# Tuning a nanobody against a Ruminococcus sigma-70 domain

The starting design is a 112-residue nanobody that sits across a helical face of its target, an RNA polymerase sigma-70 region 4 domain-containing protein from Ruminococcus.

Target sequence, possibly one domain of the protein: MTTTDEVKDYLRQAYKLDRRLQREQRKLEQLQSKVRYVSPSFEGMGGHGSDDKMSKAVADIIERTQRVQELTATYTARYGEIEQAIHSLHDDVLEEVLELRYLQYLKWDKIAERMNYTERHITRLHGIALKKMSVNVLECHP

Starting nanobody: EVQLVESGGGLVQAGGSLRLSCVASGIDISSDLMAWYRQPPGNERDWVATILNSGTGYADSVKGRFTVSRDNAKNTLYLQMNSLEPEDTATYYCWDKRYRIWGQGTLVTVSS

Predicted starting complex, target first:
């Protein structure tokens, strides 16, 4: 059987992947912004250290680009799974609480404000939603 | 008004090709993370493809057959679907991460 803590961990995956994706995107942007063309050395037919460093920088960009692509795929796949799982509750109010919390990352007071409820009522609805999800969602997901 | 509108779906024989379009209005999608999903009849919605400025990603079931692309001048996302199989039959949806909005979907039916 699935606990509400395990359901929370499942639902938080979209936020965690989104945060990781943003960090990796920033790292890639930093690498790209630092790559510079330099004039080749005029030292004749010898190798140059600057060519080796440029080749390594390009290789690092290619490798990080692939990591961002893979993380993007993982994030969008998991977002879709979680969004579908939330909608399987078939209760508009419970679904909205979970969407605002786990897909839009709102804090409890902002959710309460948006839905025109007290924060305590939102917390109660959240607990009901987690309990309803605990039977079906984690049985089917890694 | 902010919306995404998919088009290009229809009936096609196995082995055929279709190109889906997702036209955005009221928002500029030029640098957004965007994705295609599909929902086969009676089944859950599945991720298909994602595009962002740094590249693209694909579900294993469509790799090599589908290509996602974007035309920023037309504010439009595309999905080129080749070598279609009956298992590709689904309603296809586009999604924009920045605005958290979905299109209404376009039905693709692949007959054997």

The nanobody's framework and CDR2 lie along the target helix carrying Q69, T72, T76 and E83, while CDR3 reaches toward the target's Y75, Y79 and D18. Numbering is sequential along each chain, with no antibody scheme.

Every structure and change in binding here is a prediction, and none has been measured. Mutations are always in the nanobody, and each mutant is built from and compared with the incumbent, the best design so far.

## S54I and W95F

In CDR2, S54 makes a backbone hydrogen bond with target Q69, and in CDR3, W95 rests against target Y75 and Y79. Do S54I and W95F make a better binder?

No, a worse one is predicted. I54 trades the hydrogen bond for contact with target L28, T65 and V68, while F95 keeps Y79 but loses Y75. The nanobody's R45 and R100 gain contacts, apparently too little to compensate.

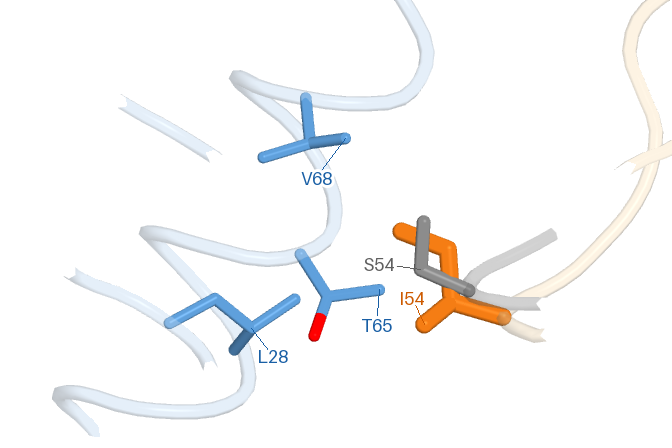
S54I near target L28, T65 and V68, with the old side chain gray, the new one orange and target residues blue. These views use one predicted model apiece and draw its polar contacts as dashes; a bond that most other predictions lack is treated as absent in the text.

## G55T and K97Y

G55 in CDR2 only grazes target Q69, while K97 in CDR3 forms a salt bridge with target D18 and leans on Y75. Are G55T and K97Y likely to hurt the interaction?

Yes, badly: the prediction yields no reliable pose. Tyrosine cannot form a salt bridge, a plausible cause, though T55 may contribute.

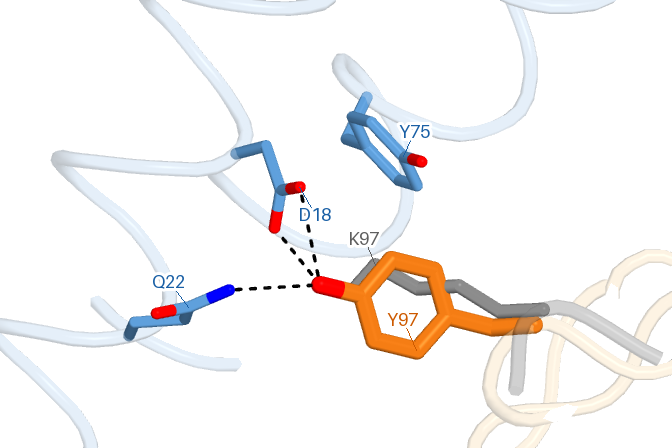
K97Y beside target D18, Q22 and Y75.

## W95V and R100W

W95 covers the two target tyrosines. R100, also in CDR3, pairs with target D18, touches Y79 and hydrogen-bonds to the backbone of L103. Does binding get worse or better with W95V and R100W?

Much worse, most likely, with no dependable placement. Valine is probably too small to span the tyrosines, and the bulky W100 may fit poorly.

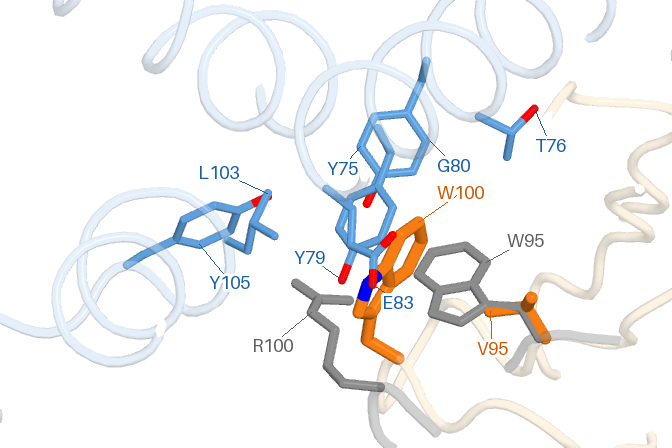
W95V and R100W laid onto the incumbent's pose, near target Y75, Y79 and L103.

## S54G and K97Q

S54 bonds to target Q69, and K97 to target D18. Do S54G and K97Q improve the binder?

No, it is predicted to be far worse, and its position becomes uncertain. Glutamine has nearly lysine's reach but no charge, which suggests length is insufficient. Glycine may also loosen CDR2.

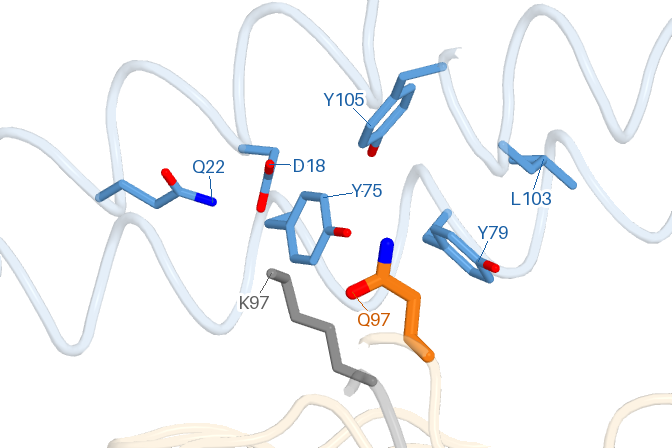
K97Q with target D18, Q22 and Y75.

## K97N and R100K

Both original residues pair with target D18. Will K97N and R100K harm the interaction?

Yes, it is expected to suffer greatly, and no convincing complex emerges. A positive charge at 100 seems unable to stand in for one at 97.

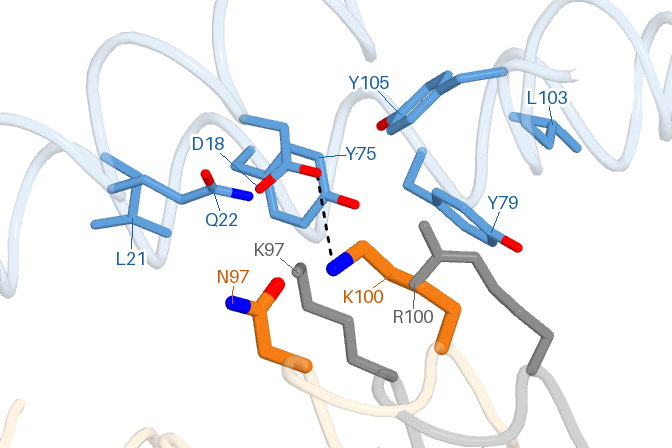
K97N and R100K near target D18, Y75, Y79 and L103.

## T50R and S54K

T50 in CDR2 sits against target T72 and T76, hydrogen-bonding to the latter, and S54 meets target Q69. Which way does binding move with T50R and S54K?

Sharply down, the prediction says, with no settled pose. Both replacements are long and charged, and arginine probably lacks room against the helix.

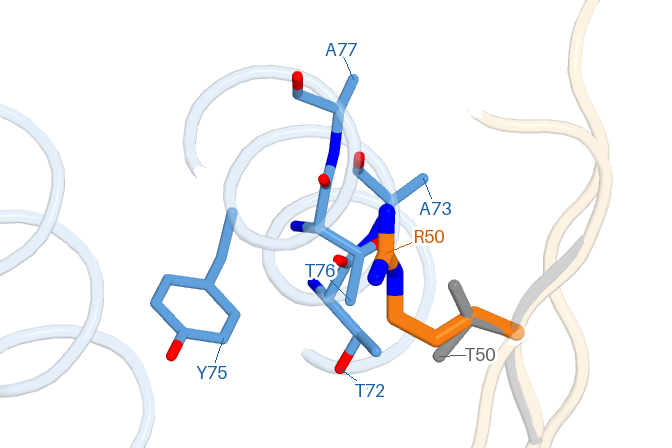
T50R laid onto the incumbent's pose, by target T72, A73 and T76.

## K97E and R100Q

K97 and R100 both offer positive charge to target D18. Do K97E and R100Q make a stronger binder?

No, a far weaker one is predicted, and it cannot be placed reliably. Both charges are gone, and glutamate would likely repel the aspartate.

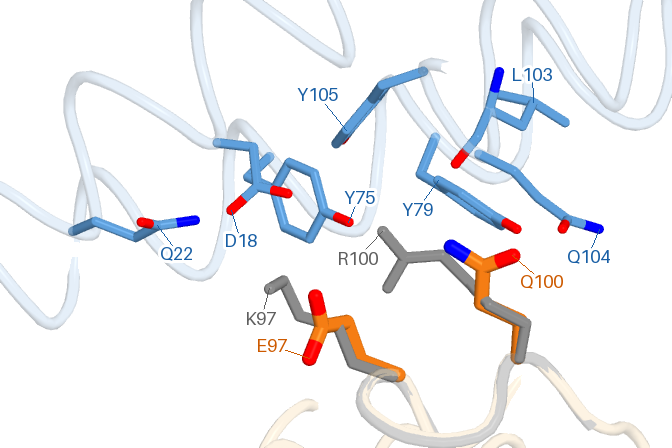
K97E and R100Q laid onto the incumbent's pose, near target D18, Y75 and Y79.

## S54R and R100L

S54 contacts target Q69, while R100 reaches target D18, Y79 and L103. Are S54R and R100L likely to hurt?

No, the predicted interaction stays about the same, and the incumbent remains. R54 finds no lasting partner, L100 nestles against target Y79 and Q104, and the nanobody's L33 picks up target Y75. With K97 present, the salt bridge from 100 looks dispensable, perhaps offset by nonpolar contact.

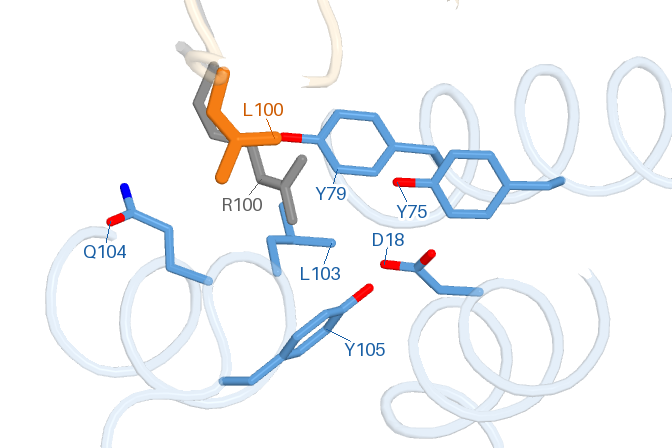
R100L among target D18, Y79, L103 and Q104.

## W95Y and K97G

W95 and K97 share target Y75, and also contact Y79 and D18, respectively. Is binding worse or better with W95Y and K97G?

Far worse, most likely, with no trustworthy pose. Glycine removes the lysine side chain altogether, and tyrosine may cover less than tryptophan.

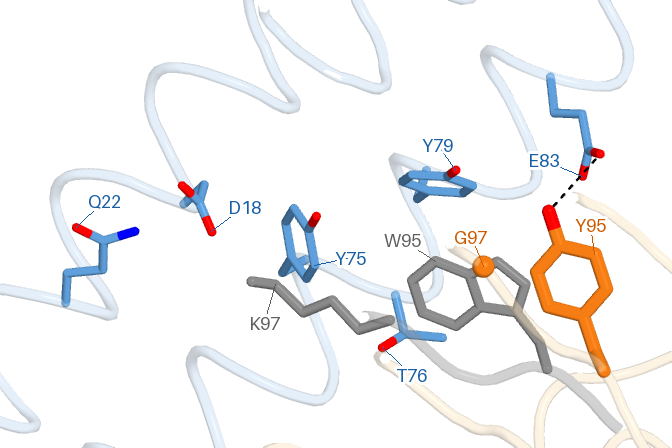
W95Y and K97G near target D18, Y75 and Y79.

## G55A and T56G

These CDR2 neighbors each just brush target Q69. Do G55A and T56G make a better binder?

Yes, they are predicted to, and this mutant becomes the incumbent. A55 now rests against Q69, while G56 makes no consistent contact. The added methyl plausibly fills a small gap, and glycine may ease the turn, but their contributions cannot be separated.

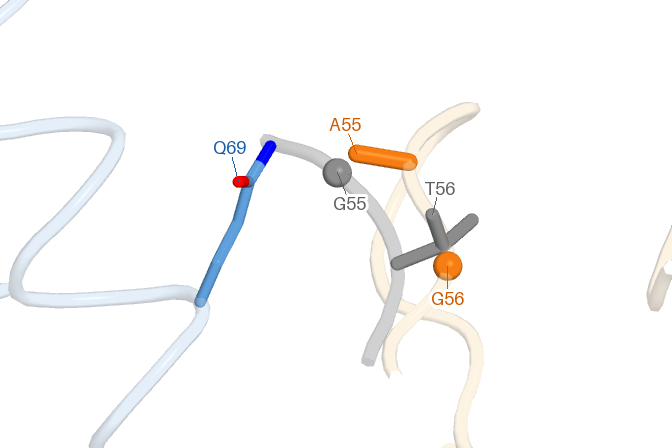
G55A and T56G beside target Q69.

## T50Q and W95Y

T50 lies on target T72 and T76, and W95 on target Y75 and Y79. Will T50Q and W95Y damage the interaction?

Yes, severely, according to the prediction, which finds no firm pose even with K97 intact. Glutamine may be too long for its slot, or tyrosine a poor substitute for the wider ring.

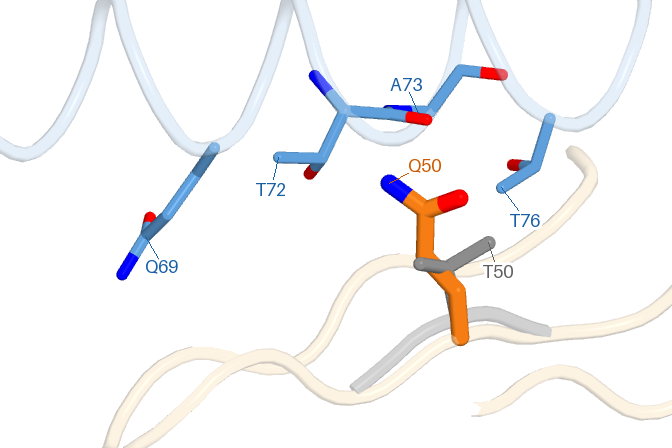
T50Q laid onto the incumbent's pose, near target Q69, T72 and T76.

## T50I and R100N

T50 hydrogen-bonds to target T76, and R100 contacts target D18, Y79 and L103. Does binding fall or rise with T50I and R100N?

It is expected to fall steeply, leaving the placement unresolved. Isoleucine puts nonpolar bulk against a hydroxyl, while asparagine offers little surface to Y79. Either could be responsible.

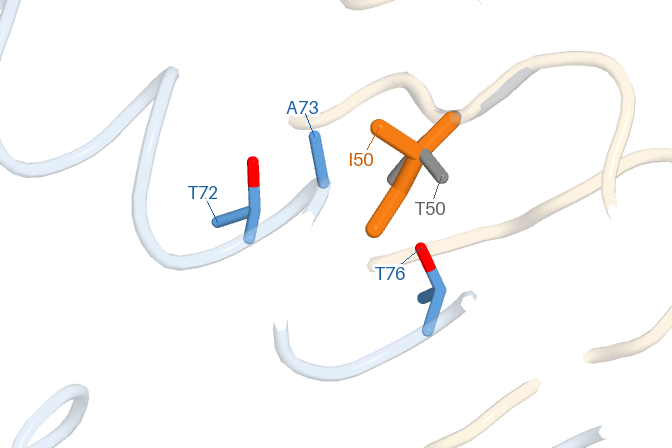
T50I laid onto the incumbent's pose, against target T72, A73 and T76.

## L52T and K97Y

L52 in CDR2 leans on target T72, and K97 pairs with target D18. Do L52T and K97Y give a better binder?

No, a much worse one is predicted, without a credible pose. K97Y has now fared badly with different partners, pointing to the missing charge, though the shorter T52 may also matter.

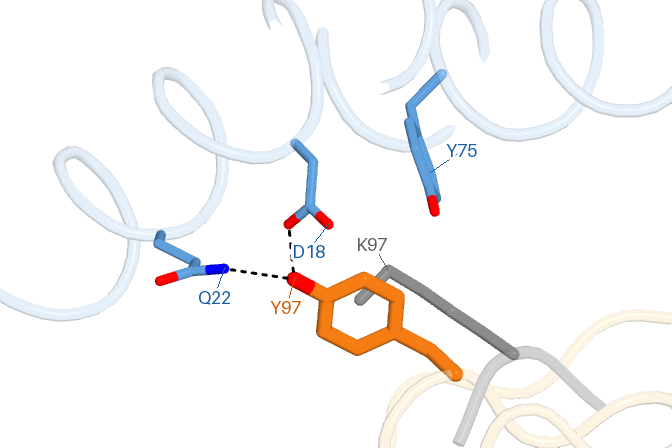
K97Y near target D18, Q22 and Y75.

## L52N and K97L

L52 supplies nonpolar contact to target T72, as K97 does to target Y75 beside its salt bridge. Are L52N and K97L likely to hurt?

Yes, heavily, in a prediction that settles on no clear arrangement. Leucine might mimic lysine's carbon chain but cannot pair with target D18, and N52 gives up hydrophobic surface.

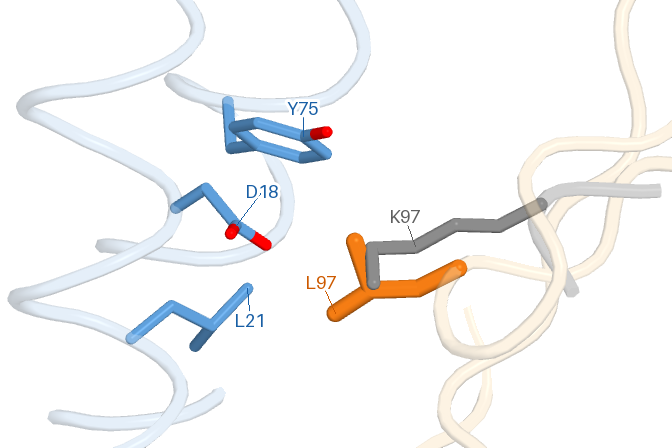
K97L by target D18, L21 and Y75.

## A55G and K97R

A55 sits against target Q69, and K97 engages target D18 and Y75. Is binding worse or better with A55G and K97R?

Worse, most likely, though the complex holds together. R97 keeps both contacts, supporting the case for positive charge here. G55 hardly reaches Q69, and R100 shifts from target L103 toward Q104 and Y105. Either the lost methyl or the bulkier arginine could explain the decline.

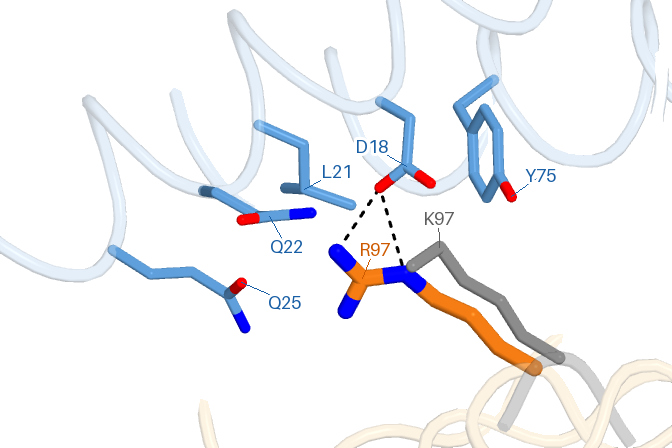
K97R with target D18, Q22, Q25 and Y75.

## T50N and R100F

T50 touches target T72 and T76, while R100 meets target D18, Y79 and L103. Do T50N and R100F improve the binder?

Yes, the prediction favors them, and this mutant becomes the incumbent. N50 stays against T76 but drops the hydrogen bond and the T72 contact. F100 lies against target Y79 and Q104, and the nanobody's L33 gains target Y75. An aromatic ring plausibly suits Y79, though neither mutation is tested alone.

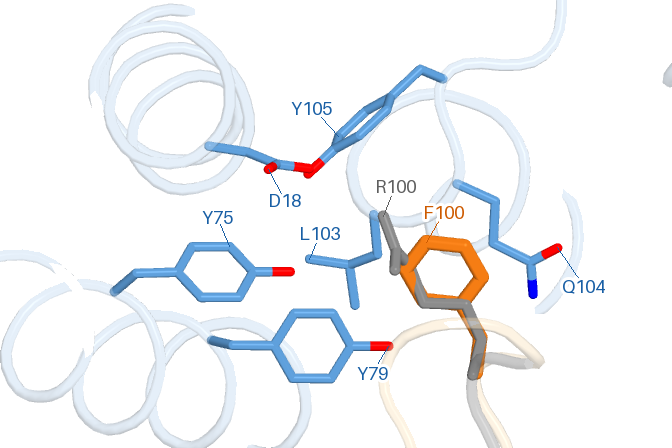
R100F among target Y75, Y79, L103 and Q104.

## N50T and F100K

N50 contacts target T76, and F100 contacts target Y79 and Q104. Will N50T and F100K hurt the interaction?

Yes, they are predicted to, so the incumbent stays. T50 regains its hydrogen bond, and K100 touches Y79 and bonds to the backbone of target L103. However, the Q104 contact disappears, as does the one from the nanobody's L33 to target Y75. Snug packing seems worth more here than extra hydrogen bonds.

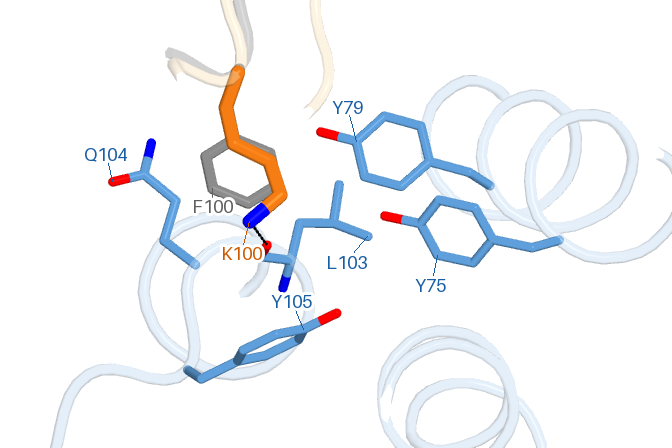
F100K near target Y79, L103 and Q104.

## What this target wants

The best design carries T50N, G55A, T56G and R100F. It is predicted to bind far better than the start, with a confidently modelled interface.

Final nanobody: EVQLVESGGGLVQAGGSLRLSCVASGIDISSDLMAWYRQPPGNERDWVANILNSAGGYADSVKGRFTVSRDNAKNTLYLQMNSLEPEDTATYYCWDKRYFIWGQGTLVTVSS

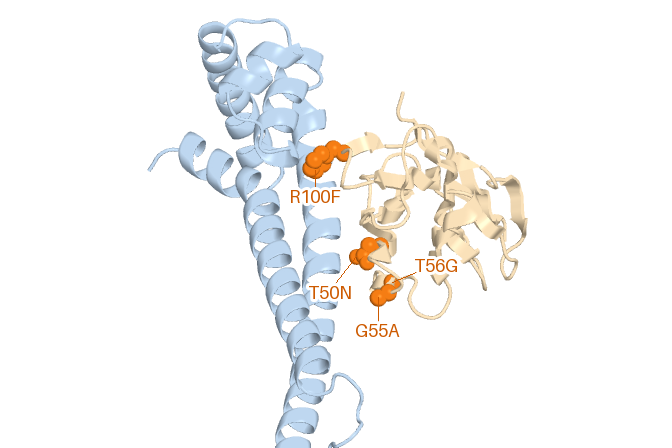
The final complex, with the target pale blue, the nanobody pale orange and side chains that differ from the start as orange spheres.

All mutations came in pairs, so advice on single positions is inference. The predictions most consistently favor a positive charge at nanobody position 97, preferably lysine, facing target D18. They also favor tryptophan at 95, spanning target Y75 and Y79, and a hydrophobic side chain at 100, with phenylalanine faring best against target Y79 and Q104.

In CDR2, they favor a compact polar residue at 50 against target T76, leucine at 52 against T72, and alanine at 55 against Q69, followed by glycine.

The rest of the interface goes untested. The nanobody's Y37 and W47 lie on the helix around target T76, and its L33 meets target T72 and Y75. Nanobody R45 and W102 engage target E83, with E44 against target Q84.

The predictions argue against neutral or acidic residues at 97, smaller side chains at 95, and long or bulky nonpolar ones at 50.